# Substitutions in a minibinder against a PD-(D/E)XK nuclease superfamily protein

The target is a PD-(D/E)XK nuclease superfamily protein.

Target sequence: MFNHITHSFPTIVQENTENGRFYVTPNGQKYPSITTILSAESKDGIDAWRKKVGDAHADKISRNAATRGTAVHAIIEKYLNNEDVSRESIMPNAKSLFIRMKPELHKLNNIHCLEQRLYSHELGLAGTVDCIAEHDGVLSVIDFKTSAKIKKVEYIKNYFMQGAAYSKMFYDMTSVKIDKVVILIGVDESNFCQTMIENPWNHIVDLKRCIENYHRGKRNGN

Starting binder: SSRYFFRSSSSSGGGSSDEARDLQRQFLDVMMAYQSSSSGSSEEKEAERFFEELKELMARVVGITDKEYEDLVEYFHDFDPEELEEIRKSL

Predicted starting complex, target first:
């Protein structure tokens, strides 16, 4: 069903800490994840929220990840690995979203990465990419999301910076440039998957600024 | 970071703390209404108008910056109505 392209990626160790997710590269360098960087950038509003509400409430929210989104990601990963998902015991709302996303998943082939850890020494950054594959025949970074309603572009700028990070990591590790990021969103309110496409290199300057801000905040004891 | 008031504990006057918490509850109520509305509906547009009103109120009452508010909206935009209700109840 889906063709896979074999890569010899080195072992990259994930470490979850109180200060976020980090990865250890083969030569022992420890880099923050892209999600750690992006969380730090958006932290000002969230920290204000936490201090007003109380850390216990904010911590509870952070620990209670959406199980629907996790279930949909797990189904998609198995499906793209050519596993039979028809007999899976699946939450009904996750199953319905998978079914809506399935036609868009059929536009994928020649899968290079699936839940693959990547890094960039130049950026000092690491992460786990959902998928790198051809989408409509064009090599793309692909991210899977779920949403109650259609997402507006102004609310997903971090998704595109995340795509830029993975594009840069893949380029640094393989010398293959990816000029297309595809965000596939399973949407409850509609009978279709929302597909959003962007050139990741349009976001590289914003990404580098977020990385610089993260390191500046760290030096200042924040 | 322009989060001066949020770095301090809630040692300010009690009335100010209660007003800020009420604004947080209103923010979550508007976010739930937005996430529950059909895209393109008048209910969605109304919720968007309320976000702009809350932005001004939170800036005046709590000193939140435009960037801090935008970050807050983007953060909660990823939550489903059920998750938002859970957060709301915890306030």
């Amino acid at each position: 069903m889906f063709n896979h392209i074999t890569h010899s990626f080195p072992t990259i160790v994930q470490e979850n800490t109180e200060n976020g997710r980090f990865y250890v590269t083969p030569n022992g360098q420890k880099y923050p994840s892209i999600t750690t960087i992006l969380s730090a950038e958006s932290k000002d509003g969230i920290d204000a929220w936490r201090k007003k509400v109380g850390d216990a409430h904010a911590d509870k929210i952070s620990r209670n990840a959406a199980t629907r989104g996790t279930a949909v990601h797990a189904i998609i990963e198995k499906y793209l690995n050519n596993e039979d998902v028809s007999r899976e015991s699946i939450m009904p709302n996750a199953k319905s979203l998978f079914i809506r996303m399935k036609p868009e998943l059929h536009k994928l082939n020649n899968i290079h990465c699936l839940e693959q850890r990547l890094y960039s020494h130049e950026l000092g950054l690491a992460g786990t990419v959902d998928c790198i594959a051809e989408h409509d025949g064009v090599l793309s970074v692909i991210d899977f999301k779920t949403s109650a309603k259609i997402k507006k572009v102004e609310y997903i700028k971090n998704y595109f910076m995340q795509g830029a990070a993975y594009s840069k990591m893949f380029y640094d590790m393989t010398s293959v440039k990816i000029d297309k990021v595809v965000i596939l969103i399973g949407v409850d309110e509609s009978n279709f998957c929302q597909t959003m496409i962007e050139n990741p290199w349009n976001h590289i300057v914003d990404l580098k600024r977020c990385i610089e801000n993260y390191h500046r905040g760290k030096r200042n004891g924040n | 970071s322009s989060r001066y008031f949020f770095r301090s504990s809630s040692s300010s006057g009690g009335g100010s703390s209660d007003e800020a918490r009420d604004l947080q509850r209103q923010f979550l109520d508007v976010m739930m209404a937005y996430q529950s509305s059909s895209s393109g509906s008048s209910e969605e547009k109304e919720a968007e108008r309320f976000f702009e009103e809350l932005k001004e109120l939170m800036a005046r009452v709590v000193g939140i910056t435009d960037k801090e508010y935008e970050d807050l909206v983007e953060y909660f935009h990823d939550f489903d109505p059920e998750e938002l209700e859970e957060i709301r109840k915890s306030l």

Every structure and binding change here is a computer prediction, not a laboratory measurement.

## R3->A, F6->L, S39->A, K45->N

Of these binder residues, only S39 steadily touches the target, lying against I150 and hydrogen bonding to E189. Predicted binding is far weaker, and the starting design remains the incumbent. The variant cannot be placed reliably on the target. Losing the serine hydroxyl is a plausible cause, though the other substitutions may contribute.

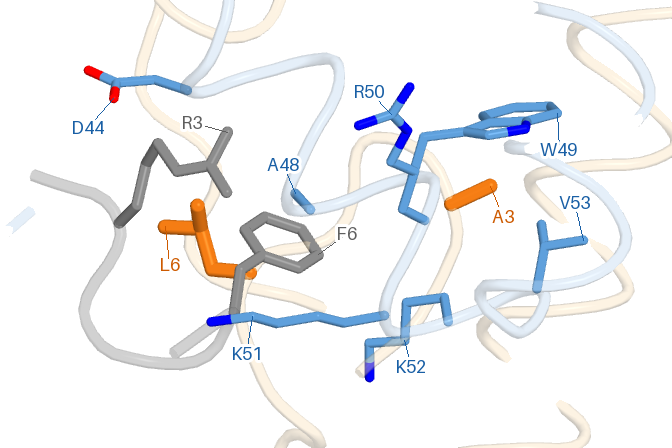
R3->A and F6->L, overlaid on the earlier pose, with old side chains gray, new ones orange and target residues, including W49 and K52, blue. The close-ups each come from a single predicted structure, whose polar contacts are dashed; some don't hold up in repeat predictions, and the text doesn't count them.

## S38->P, E74->F, I87->A

Binder S38 grazes target E189, E74 in helix 3 contacts target Y155 and the N158 backbone, and I87 in helix 4 meets target I61. The variant is predicted to boost binding and becomes the incumbent. F74 keeps the Y155 contact, perhaps suiting that ring better than a carboxylate, while P38 and A87 keep their partners. The whole pose shifts, so credit is hard to assign.

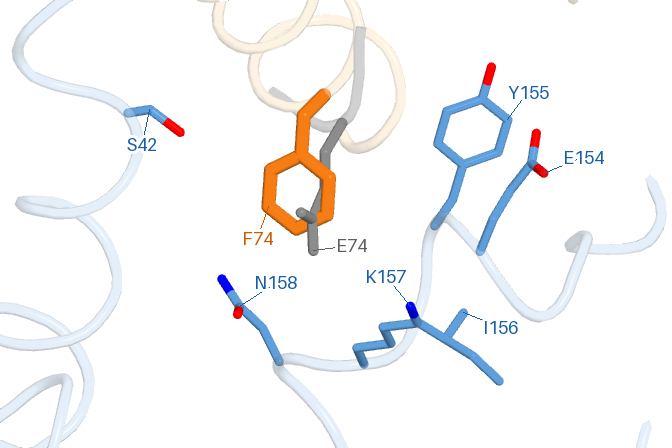
E74->F with target Y155 and N158.

## E68->T, Y75->M, D80->Y

Binder E68 touches target G45 and A48 and pairs with K52. Y75 rests on target S42, I46 and R63, while D80 hydrogen bonds to target T67, T146 and the G69 backbone. Predicted binding is much weaker, so the incumbent stays. No dependable pose emerges, possibly because an aromatic ring and both acids' polar interactions disappear together.

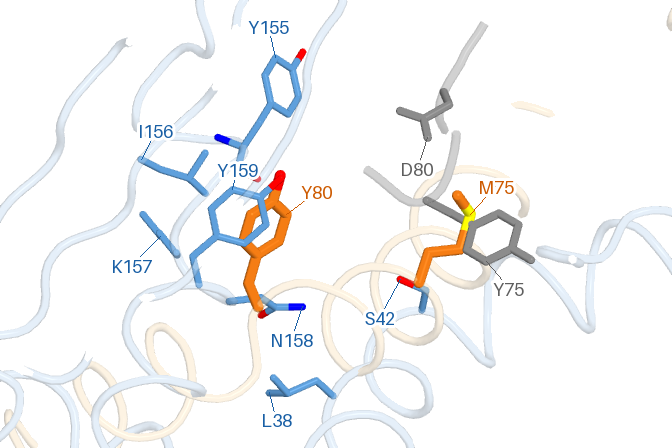
D80->Y and Y75->M, overlaid on the earlier pose, with target S42, Y155 and Y159.

## Q24->F, V62->L

Q24 in binder helix 1 lies against target W49 and V53, and V62 in helix 2 brushes target K52. This pair is predicted to boost binding and is carried forward. F24 keeps both partners, the L62 backbone hydrogen bonds to K52, and binder S17 and A20 gain contacts nearby. Helix 1 may now sit better against this target helix.

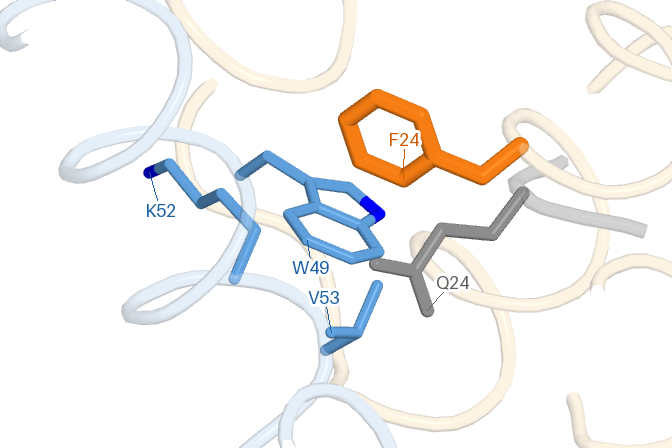
Q24->F with target W49, K52 and V53.

## F24->A, D71->T, Y75->G, H77->M

Binder F24 covers target W49 and V53. Along helix 3, D71 contacts target S42 and G45, Y75 meets I46, and H77 engages K151 and Y155. The set is predicted to diminish binding sharply and is dropped. The pose shifts, helix 1 loses its V53 contacts, and T71 moves to target E41. G75 hardly reaches I46. Lost aromatic surface and a helix-loosening glycine are likely contributors.

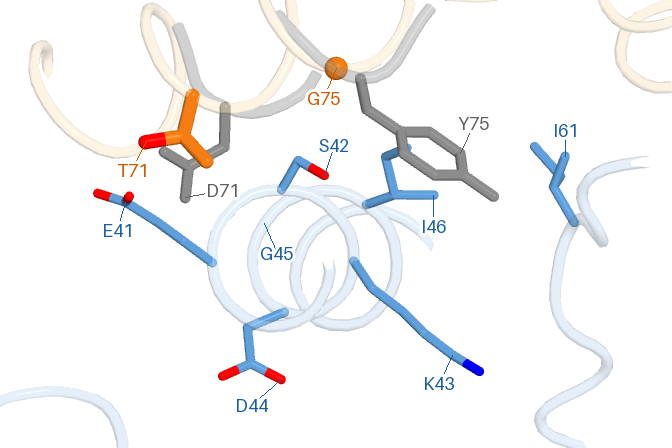
D71->T and Y75->G with target E41, S42, G45 and I46.

## S39->L, V73->Y, F76->M

Binder S39 contacts target I150 and E189, V73 touches target Y155, and F76 leans on target W49. Predicted binding is weaker, leaving the incumbent in place. Y73 still meets Y155, but L39 keeps only the backbone hydrogen bond to E189, and M76 leaves W49 to graze target I61. The missing hydroxyl or the missing ring could be responsible.

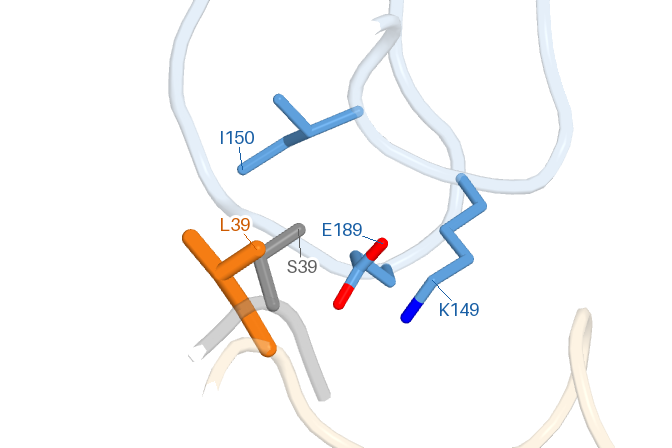
S39->L with target K149, I150 and E189.

## F24->T, L72->V

Both binder residues touch target W49, with F24 also reaching V53 and L72 reaching G45. Predicted binding is stronger, making this the incumbent. Both smaller side chains still contact W49, and T24 adds a hydrogen bond to it, while binder A20 picks up V53. Tryptophan offers a polar NH as well as a hydrophobic face, which may explain why threonine suits it.

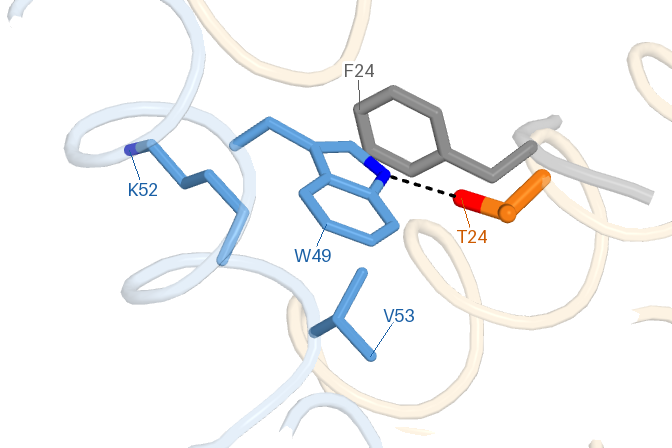
F24->T with target W49, K52 and V53.

## S17->D, A87->S

Binder S17 hydrogen bonds to the target V53 backbone, and A87 sits against target I61. These substitutions are predicted to diminish binding, and neither is kept. D17 loses that bond and only skims target K52, perhaps because aspartate cannot donate a hydrogen bond as serine does. S87 still touches I61, but brings a polar group to a hydrophobic partner.

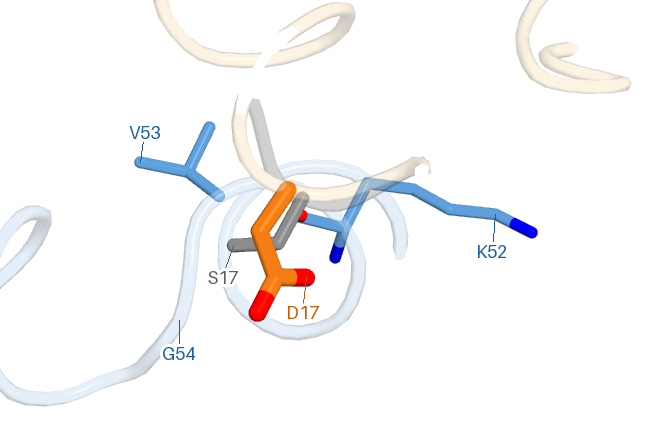
S17->D with target K52, V53 and G54.

## L62->Y, F79->W

The binder's L62 backbone hydrogen bonds to target K52, while loop residue F79 contacts target I61 and R63. Predicted binding is far weaker, and the incumbent stands. Y62 presses against K52 without the hydrogen bond, and binder R21 loses target V53. W79 keeps its partners and adds target S62, so the tyrosine looks the likelier cause.

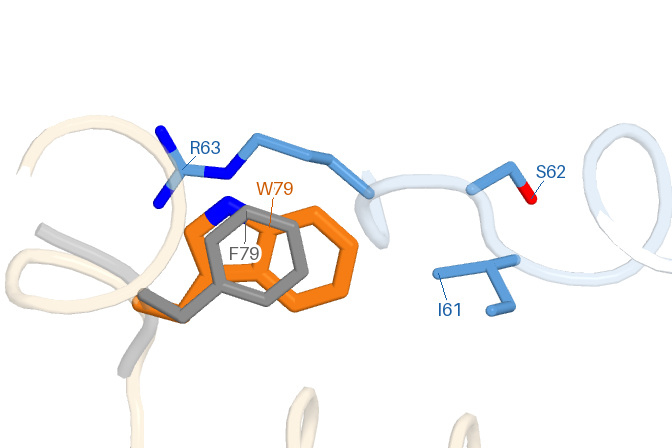
F79->W with target I61, S62 and R63.

## E44->K, S90->V

E44 in binder helix 2 forms a salt bridge with target K149, and S90 in helix 4 touches target K60. The variant is predicted to diminish binding greatly and is discarded. K44 pairs with target E189 instead, and binder S39 loses its backbone bond to E189. V90 adds contact with target I61. The charge reversal probably disturbs the polar network around K149.

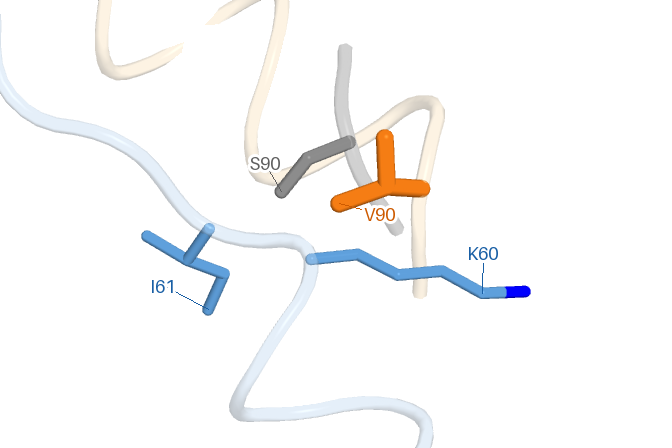
S90->V with target K60 and I61.

## S16->E, I64->F, F79->W, S90->E

Binder S16 just reaches target K52, I64 touches target A48, F79 meets target I61 and R63, and S90 contacts target K60. Together the substitutions are predicted to boost binding, giving a new incumbent.

E16 forms a salt bridge with K52, F64 extends to target W49, W79 adds target S62, and E90 stays against K60. Binder D78 and D80 gain salt bridges to target R63 and R68, respectively. Matched charges and broader aromatic contact may both help. Since W79 is tolerated here, suspicion for the earlier loss falls further on Y62.

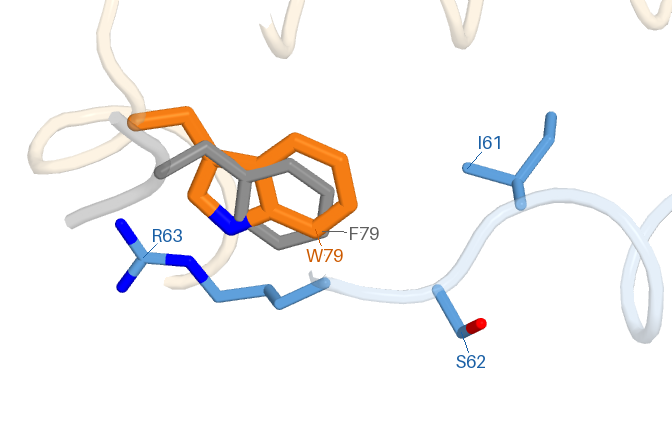
F79->W with target I61, S62 and R63.

## T24->K, S37->A, Y75->F

Binder T24 hydrogen bonds to target W49, the S37 backbone bonds to target K149, and Y75 rests on target I46. Predicted binding is much weaker, so nothing is carried forward. K24 bonds to the W49 backbone and pairs with target D59, A37 keeps its bond, and F75 adds target I61. Binder A87 and L91 lose I61, which may matter, but the contacts do not clearly explain so large a drop.

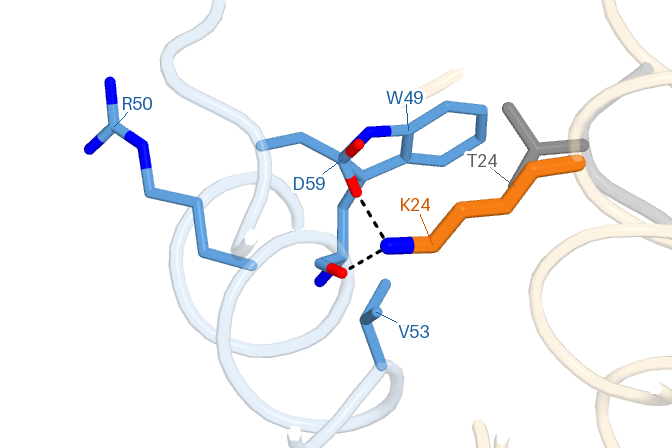
T24->K with target W49, V53 and D59.

## Y34->D, D78->E

Binder Y34 lies along target K149, and D78 holds target R63 through a salt bridge and a backbone hydrogen bond. The pair is predicted to diminish binding and is set aside. D34 gains a salt bridge and backbone bond to K149, while E78 keeps only its backbone bond. The new charge pair apparently fails to offset the lost ring and R63 bridge.

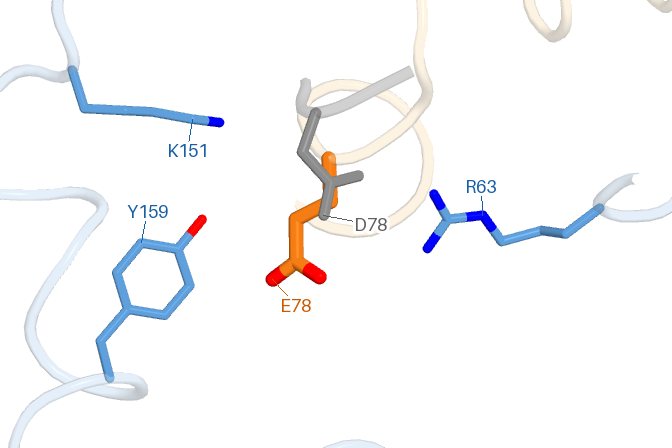
D78->E with target R63, K151 and Y159.

## S39->Y, L62->D, D78->Q, E83->T

Binder S39 and L62 hydrogen bond to target E189 and K52, respectively, while D78 and E83 both pair with target R63. Predicted binding is far weaker, and the incumbent holds. Q78 merely brushes target K151, T83 moves to target N64 through A66, and binder W79 loses R63 too. Y39 lacks the side-chain bond to E189, while D62 stays on K52. Releasing R63 is one plausible cause.

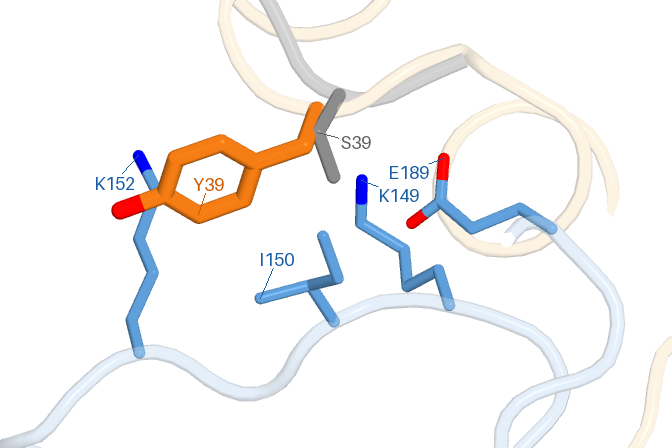
S39->Y with target I150, K152 and E189.

## E83->K, E90->D

In binder helix 4, E83 pairs with target R63 and E90 touches target K60. Predicted binding is essentially unchanged, and the incumbent stays. D90 keeps K60, but K83 makes only glancing contacts, and binder D78 switches from R63 to target K151. That switch may compensate, and it suggests the R63 salt bridges are replaceable.

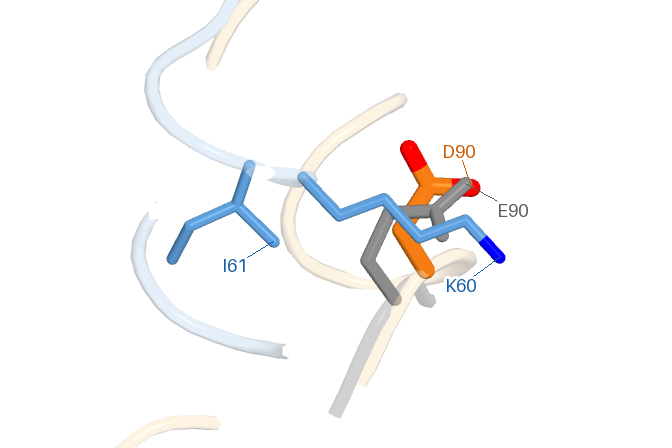
E90->D with target K60 and I61.

## R21->K, E68->Q

Binder R21 lies against target V53 and H57, and E68 against target G45 and A48. Predicted binding is about the same, so neither substitution is adopted. K21 keeps both partners, while Q68 keeps G45 and trades A48 for a hydrogen bond to target D44. Similar side chains seem to do comparable work here.

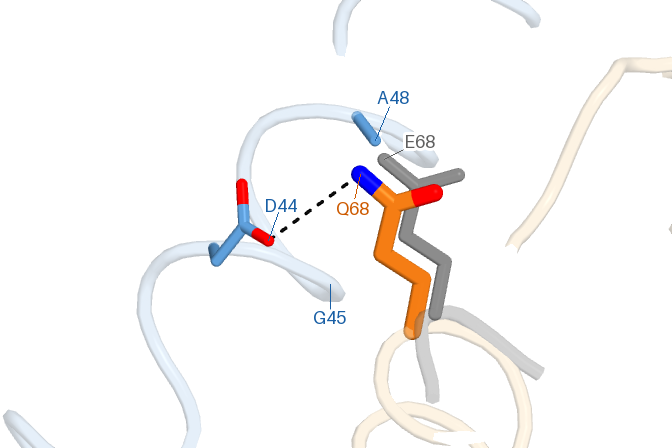
E68->Q with target D44, G45 and A48.

## The resulting design and what the predictions favor

The best design carries S16->E, Q24->T, S38->P, V62->L, I64->F, L72->V, E74->F, F79->W, I87->A and S90->E. Its predicted binding is far stronger than the starting design's, and its interface is modelled with confidence.

Final binder: SSRYFFRSSSSSGGGESDEARDLTRQFLDVMMAYQSSPSGSSEEKEAERFFEELKELMARVLGFTDKEYEDVVFYFHDWDPEELEEARKEL

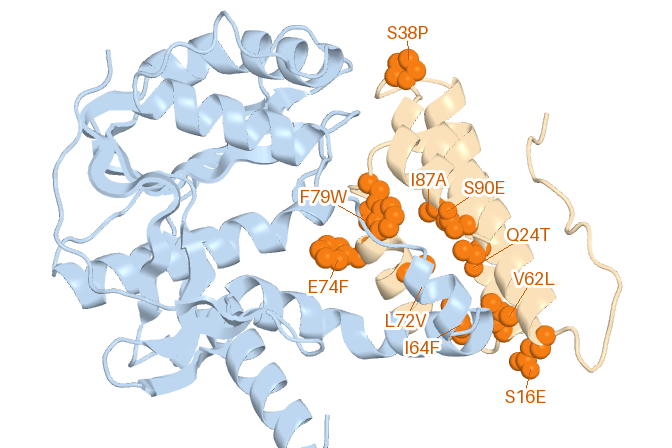
The whole final complex, with the target pale blue, the binder pale orange and side chains that differ from the start as orange spheres.

Because substitutions come in groups, preferences at single positions are inferences. The predictions favor surrounding target W49 with a small hydrogen-bonding residue, binder T24, and hydrophobic F64, V72 and F76. They also favor binder aromatics at 74, 75 and 79, facing target Y155, I46 and I61 through R63, respectively.

Among polar contacts, they favor binder serines at 17 and 39 for the target's V53 backbone and E189, and acids at 16, 44, 78 and 80 for target K52, K149, R63 and R68. Binder positions 21, 68, 83 and 90 appear to tolerate some change.

The predictions argue against reversing the binder's charge at 44, placing tyrosine or aspartate at 62, using alanine or lysine at 24, or replacing S39 or Y75. Every variant containing one of those changes has weaker predicted binding, even when it gains contacts elsewhere.